User: Which surface of the target, a DUF3168 domain-containing protein from Reyranella sp., does this 67-residue minibinder cover?
Target: MAEFVPNQLTVRERALAALEQVIRTQPVGDYGFAWDLVVRAPLRDWAYRKQRSLGIFDGRETKRDLHMVRECSLTVALEIKLVVQSSAQPSSEMNAYFGAVQRRLAEDPTLGGLVIDLVETSNDSDVEDENQRHVAGVILYTMKYRHSIKDPRRIV
Starting binder: PTEEEKEAEQKALLKKFNKHLRKWRKAKREGASKKKINHFKTVIEVLAGYFMGKYMPYVFKVLKEIS

Computed backbone of the complex, before any changes:
Amino acid sequence: MAEFVPNQLTVRERALAALEQVIRTQPVGDYGFAWDLVVRAPLRDWAYRKQRSLGIFDGRETKRDLHMVRECSLTVALEIKLVVQSSAQPSSEMNAYFGAVQRRLAEDPTLGGLVIDLVETSNDSDVEDENQRHVAGVILYTMKYRHSIKDPRRIV
Amino acid sequence: PTEEEKEAEQKALLKKFNKHLRKWRKAKREGASKKKINHFKTVIEVLAGYFMGKYMPYVFKVLKEIS
Repeated sequence: MAEFVPNQLTVRERALAALEQVIRTQPVGDYGFAWDLVVRAPLRDWAYRKQRSLGIFDGRETKRDLHMVRECSLTVALEIKLVVQSSAQPSSEMNAYFGAVQRRLAEDPTLGGLVIDLVETSNDSDVEDENQRHVAGVILYTMKYRHSIKDPRRIV
Repeated sequence: PTEEEKEAEQKALLKKFNKHLRKWRKAKREGASKKKINHFKTVIEVLAGYFMGKYMPYVFKVLKEIS
């Protein structure tokens, strides 16, 4: 069986990996916290054993061809799961983490030049378990990037 | 992963999916903003892409409902 070697990743995959790394590596001194877990497509139950967890889901992608360039608009969902410190103000705590993500991604809106832009489209949150102080939220982004029609690994 | 692990993942995903479907239905019923309704629709659509097998007939029915 031929061995798969994923050393030439698509622009989409490189952009998603960069997004994950940017979130994971936020400066603790600047932000006042670090994410306890940052994962791609966390299909398993995370269990609320970590205080601050973030999951990245990539969704529907639409495409527009401009001559030899394919422009892609990819929906990305960032799910934040918290064990809040006080049940009296759970939305306030979630809003602080929404703000941290928004600030972090605004600091590098092109992910080092891999994408054209990364724009928030909406967010929402709710309490999942009041007794356990579990709160979940989702921020939706549209990630726009380009690649060659002939090769999805090539930035153009 | 084992078949049991795959099934557990799909059930956990279904819980998320159905939660957002309930939020979408409530938002529609209550006349919430188009932005809020579209938020839940979009989350449902994102999660839909992660289902497999026996869940797909149900998932397609939901996608038709929210379309």

Advisor: It covers a sheet of strands and a neighbouring loop. The binder's second helix lies across the target's F57, V138 and L140, while its first helix runs past the loop around R44 and brings lysines to the acidic E79, D124, D126 and E128. All structures and binding effects here come from computation, not measurement.

User: Does the H39N candidate outperform the starting design at binding?

Advisor: No, it is predicted to underperform by a wide margin. The binder's H39, in the second helix, hydrogen-bonds to the target's S122 and rests against the S122 to D124 stretch, V138 and L140. With asparagine, no reliable bound arrangement emerges. The smaller amide probably cannot fill the space the ring occupies.

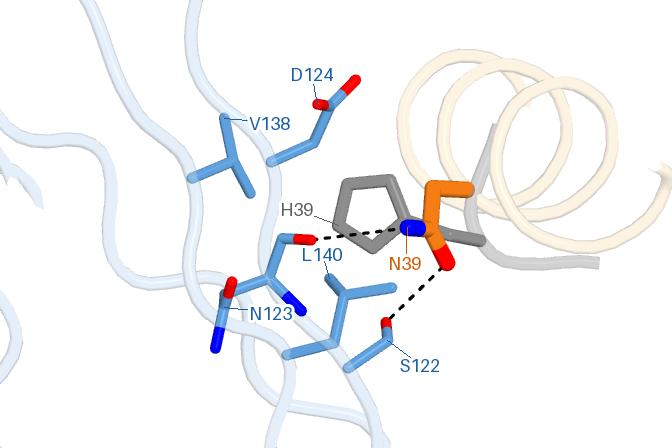
H39N beside the target's S122, N123, D124, V138 and L140, with the old side chain gray, the new one orange and target residues blue. Each close-up shows one of several predicted models, with close polar atoms joined by dashes; the text counts only contacts that most of the models share.

User: How would binding shift if the binder took on L47I?

Advisor: It would probably not shift. L47, further along the second helix, leans on the target's F57, whereas isoleucine makes no lasting contact with the target. That particular contact therefore seems dispensable when a similarly sized hydrophobic residue fills the position. The starting design remains the incumbent, the best so far.

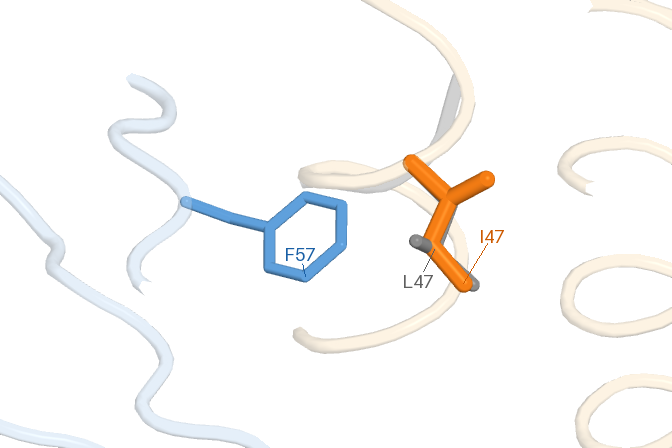
L47I near the target's F57.

User: What would you expect H39F with M56T to do to binding strength?

Advisor: Probably weaken it. Phenylalanine touches the same target residues as histidine, and the binder's Y50 gains contact with the target's P42, but the hydrogen bond to S122 disappears. That suggests a ring alone is not enough. Position 56, in the third helix, stays off the target, though M56T could share the blame.

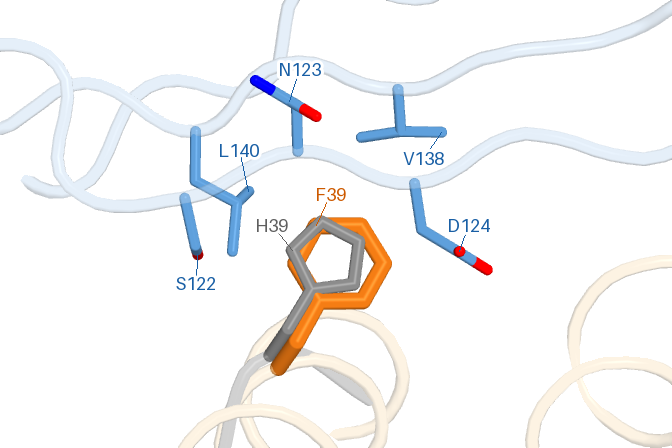
H39F against the target's S122, N123, D124, V138 and L140.

User: Do P57D and V59I together leave binding intact?

Advisor: Yes, and they are predicted to improve it. Both positions lie in the binder's third helix and have no persistent target contact before or after, so the contacts do not explain the gain. An effect on the binder's own fold is possible, and neither substitution can be credited separately. Both enter the incumbent.

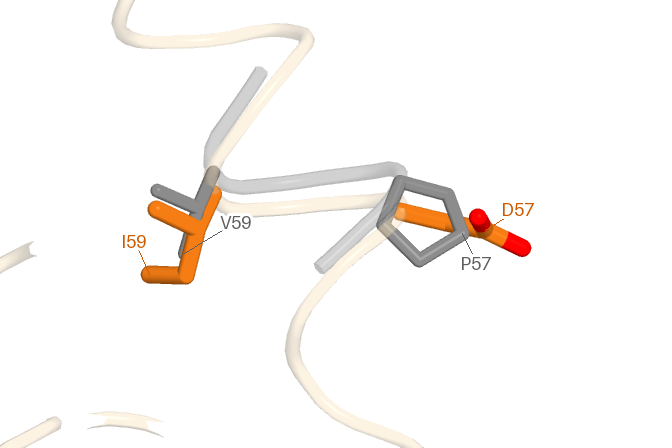
P57D and V59I, with no target residue close enough to be drawn.

User: Can the candidate with K35L and L47H out-bind the incumbent?

Advisor: No, it falls short in the predictions. In the second helix, K35 rests on the target's S122, while leucine only grazes T121 and S122. H47 still meets the target's F57, but puts a polar ring where a hydrophobic side chain was. Either change could be responsible.

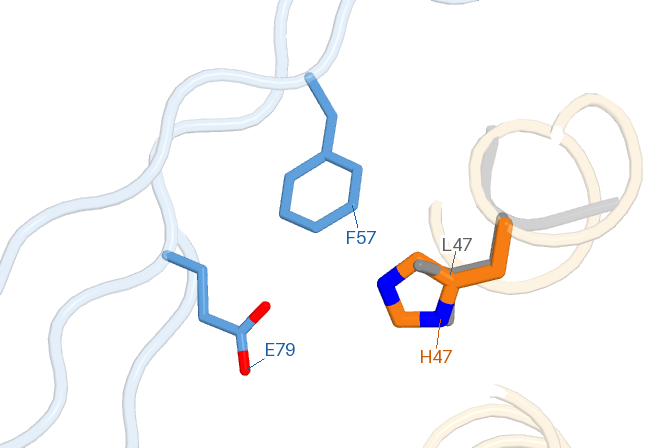
L47H near the target's F57 and E79.

User: Should F60N be avoided?

Advisor: No, it boosts predicted binding and joins the incumbent. Neither phenylalanine nor asparagine at this third-helix position holds a contact with the target. Elsewhere, the binder's E45 gains a salt bridge to the target's R60, and its K35 loses touch with S122. The benefit may come indirectly, from a small adjustment in how the helices sit.

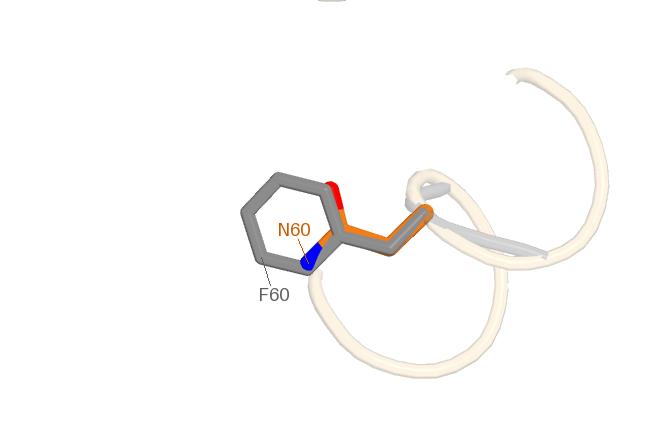
F60N, with no target residue near enough to be shown.

User: Does the candidate with E9P and Y50W outperform the incumbent?

Advisor: No, it is expected to underperform. In the first helix, E9 forms a salt bridge with the target's R44; proline gives that up, touches L43 instead and may distort the helix. In the second helix, tryptophan keeps Y50's contact with the target's A41 and its hydrogen bond to the D58 backbone, but loses F57 and the bond to the D58 side chain. A new contact between the binder's A12 and the target's D45 apparently cannot compensate.

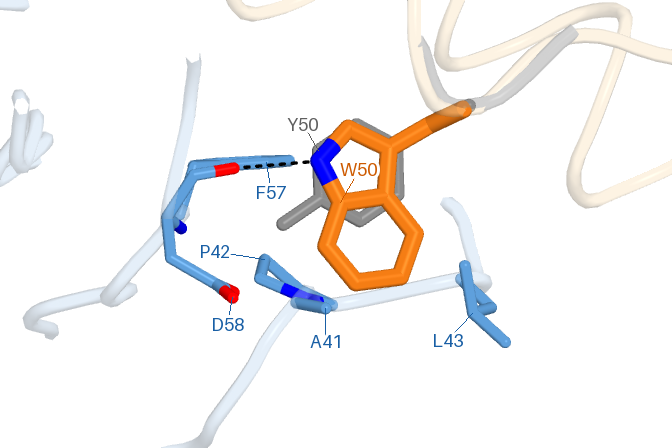
Y50W among the target's A41, P42, L43, F57 and D58.

User: How would binding shift with P1M?

Advisor: It would probably stay about the same. The binder's first residue sits in a loop and does not engage the target as proline or methionine. A salt bridge from the binder's E5 to the target's R44 disappears at no evident cost. The incumbent stays.

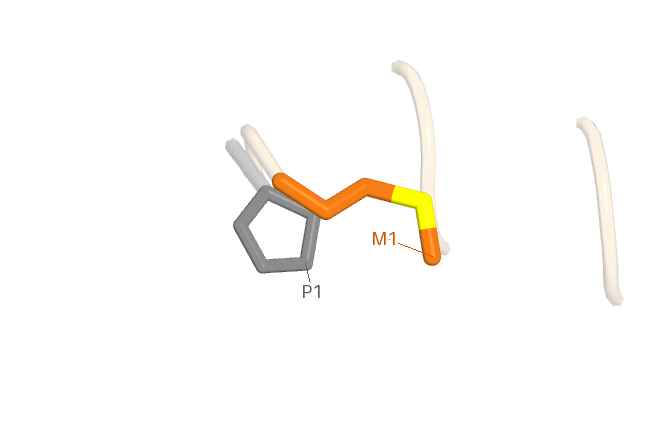
P1M, with no target residue within drawing distance.

User: What would you expect from E9T, K34E and E45M together?

Advisor: Probably stronger binding, so all three pass into the incumbent. T9 replaces the salt bridge to the target's R44 with a hydrogen bond. In the second helix, M45 lies against the target's R60 without the former charge pairing, and position 34 remains off the interface.

The binder's L13 and K16 now reach the target's P42, and K16 hydrogen-bonds to the L43 backbone. Meanwhile, the binder's E5, V43 and Y50 lose the target's R44, V138 and A41, respectively. A closer fit of the first helix against the loop may outweigh those losses, but no single substitution can take the credit.

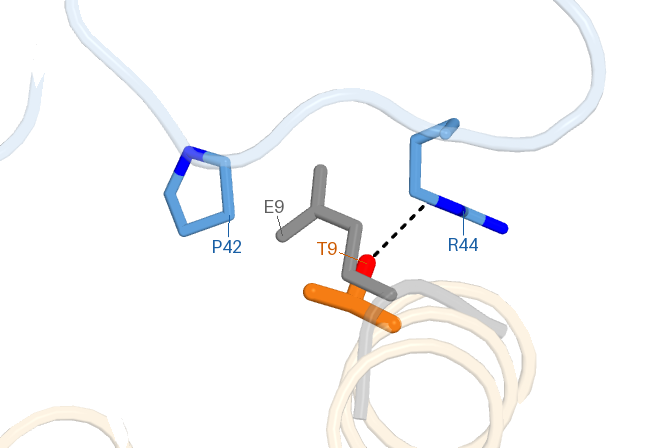
E9T beside the target's P42 and R44.

User: Do A8Q and Y50V leave binding intact?

Advisor: No, they severely impair predicted binding, and the model finds no dependable placement for the binder. A8, in the first helix, only brushes the target's R44, whereas Y50 lies against F57 and hydrogen-bonds to the D58 backbone. Valine has neither the reach nor the hydroxyl for that role, making it the likelier cause, although A8Q may contribute.

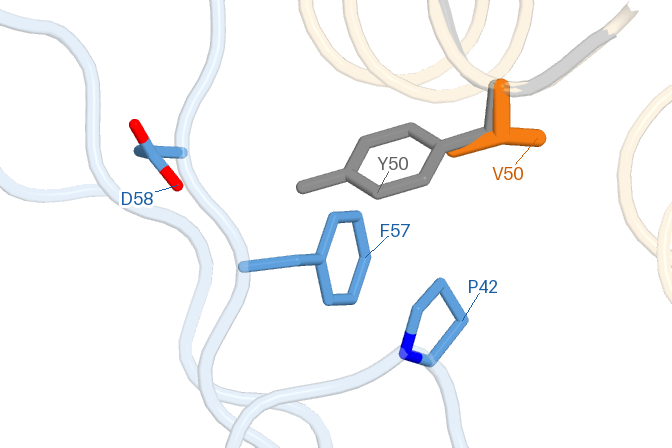
Y50V laid onto the earlier design's pose, near the target's P42, F57 and D58.

User: Can the K23N candidate out-bind the incumbent?

Advisor: No, it is predicted to fall short. From the first helix, K23 forms salt bridges with the target's D124 and D126. Asparagine, shorter and neutral, just skims D126. Although the binder's V43 regains the target's V138, this acidic patch appears to want a long, positively charged partner.

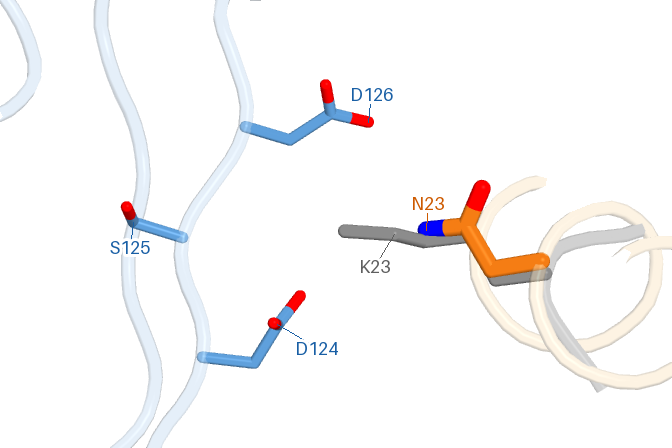
K23N facing the target's D124, S125 and D126.

User: Should the combination of K15F, K23L and L47N be avoided?

Advisor: Yes, predicted binding drops sharply, leaving no trustworthy complex. The substitutions remove the charges that pair first-helix K15 with the target's D45, and K23 with D124 and D126. They also make position 47 polar beside the target's F57. The K23 loss agrees with the previous candidate, but the shares cannot be separated.

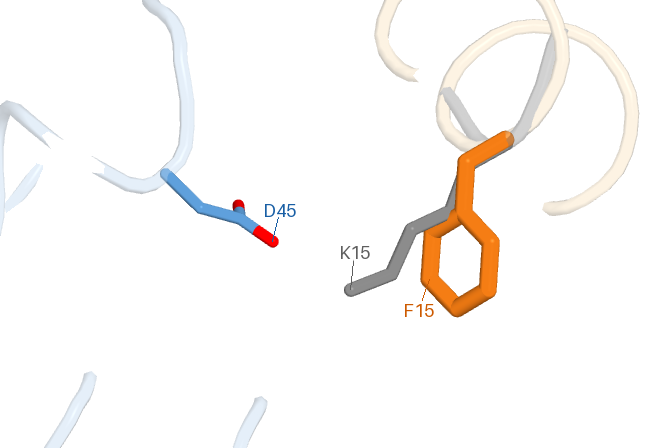
K15F placed on the earlier design's pose, next to the target's D45.

User: Does the H39R candidate outperform the incumbent?

Advisor: No, it is computed to do far worse, with no convincing bound position. Arginine can donate hydrogen bonds, and the target's D124 is nearby. However, a long, charged chain is probably a poor replacement for a compact ring that bonds to S122 while lying against the hydrophobic V138 and L140.

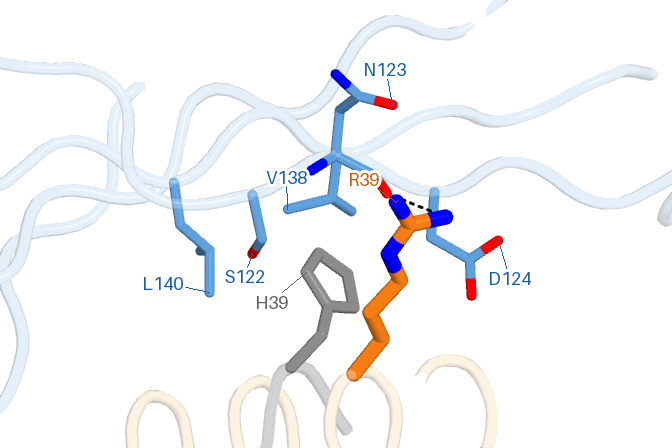
H39R near the target's S122, N123, D124, V138 and L140.

User: How would binding shift if the binder took on T2S and F40Y?

Advisor: It would likely weaken greatly. Position 2, in the opening loop, stays clear of the target. In the second helix, tyrosine keeps F40's contact with the target's D124 and adds a hydrogen bond to it. The binder's V43 and Y50 also regain contact with V138 and the D58 side chain, while K16 loses the target's P42. These contacts do not explain so large a drop, and an added hydrogen bond is clearly no guarantee of a better prediction.

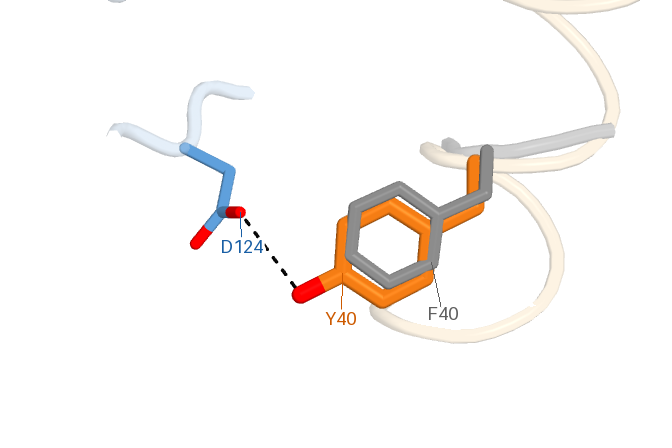
F40Y beside the target's D124.

User: What would you expect K16L to do to binding strength?

Advisor: Probably nothing, so the incumbent keeps its lysine. K16, in the first helix, touches the target's P42, bonds to the L43 backbone and pairs with E79, but sits near the like-charged K81. Leucine trades those polar interactions for contact with F57, while still touching E79. The binder's T9 and A12 gain the target's P42, L13 gains F57, and H39 loses V138. Hydrophobic contact and relief from repulsion may balance the lost bonds.

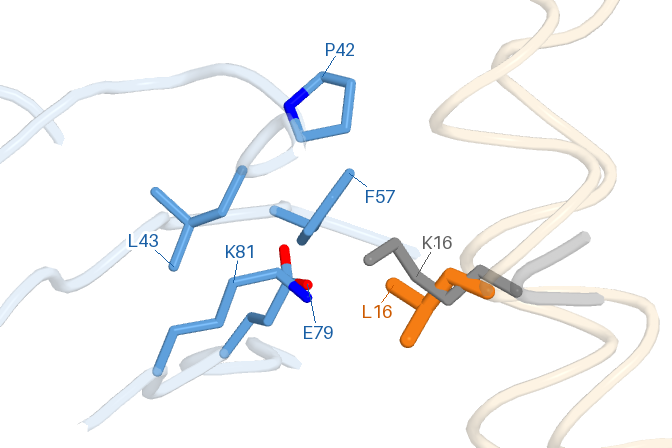
K16L among the target's P42, L43, F57, E79 and K81.

User: Does L47G leave binding intact?

Advisor: No, it is predicted to impair binding badly, and no credible docking remains. Glycine removes the side chain that meets the target's F57. Since isoleucine is tolerated without that contact, the likelier problem is a cavity or a loosened second helix.

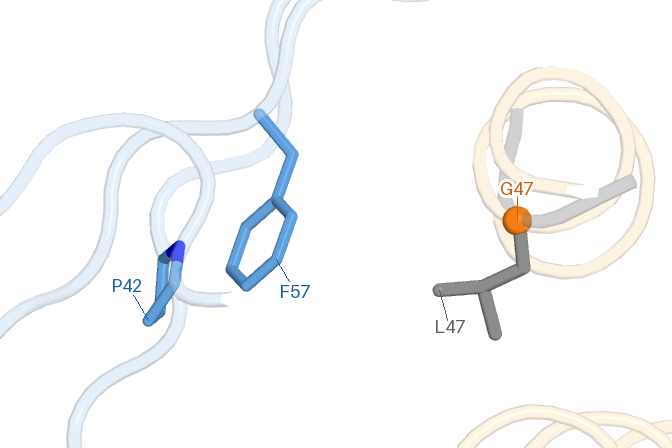
L47G near the target's P42 and F57.

User: Can the candidate with K36Y and H39M out-bind the incumbent?

Advisor: No, it falls far short in the predictions. Position 36, in the second helix, hardly reaches the target's D124 as lysine or tyrosine. Methionine at 39 still lies along S122 to D124, but loses the S122 hydrogen bond and the contacts with V138 and L140. That fits the other replacements of H39, though K36Y may add to the loss.

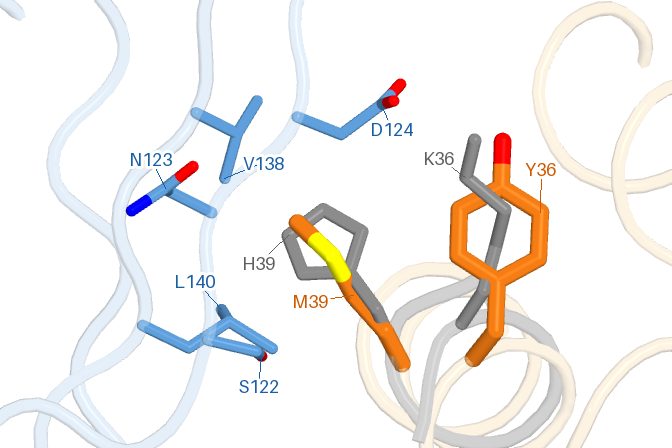
H39M and K36Y by the target's S122, N123, D124, V138 and L140.

User: Which design comes out best overall?

Advisor: The one carrying E9T, K34E, E45M, P57D, V59I and F60N. It is predicted to bind far better than the starting design, with a confidently modelled interface.
Final binder: PTEEEKEATQKALLKKFNKHLRKWRKAKREGASEKKINHFKTVIMVLAGYFMGKYMDYINKVLKEIS

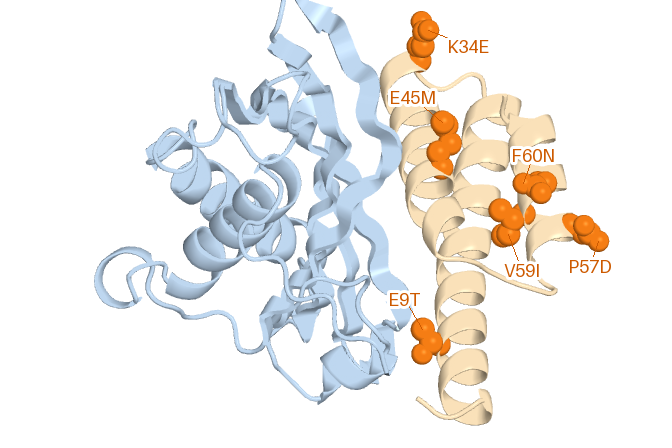
The whole final complex, with the target pale blue, the binder pale orange and side chains that differ from the start as orange spheres.

User: What does this target want from a binder?

Advisor: The predictions favor histidine at binder position 39, where one ring bonds to the target's S122 and covers V138 and L140. Along the same helix, they favor phenylalanine at 40, a bulky hydrophobic residue such as leucine or isoleucine at 47, and tyrosine at 50 to reach the target's F57 and D58 backbone. The evidence for 40 and 50 comes only from paired substitutions.

On the first helix, they favor lysine at 23 facing the target's D124 and D126. The binder's K15 and K19 also meet acidic residues, though neither is tested alone, and position 16 accepts lysine or leucine. T9 and M45 suit the target's R44 and R60 as part of a combined change, and the third helix can improve predicted binding without touching the target.

The predictions argue against replacing H39, removing the charge at 23 or putting glycine at 47, and less conclusively against polar residues at 47 or proline at 9.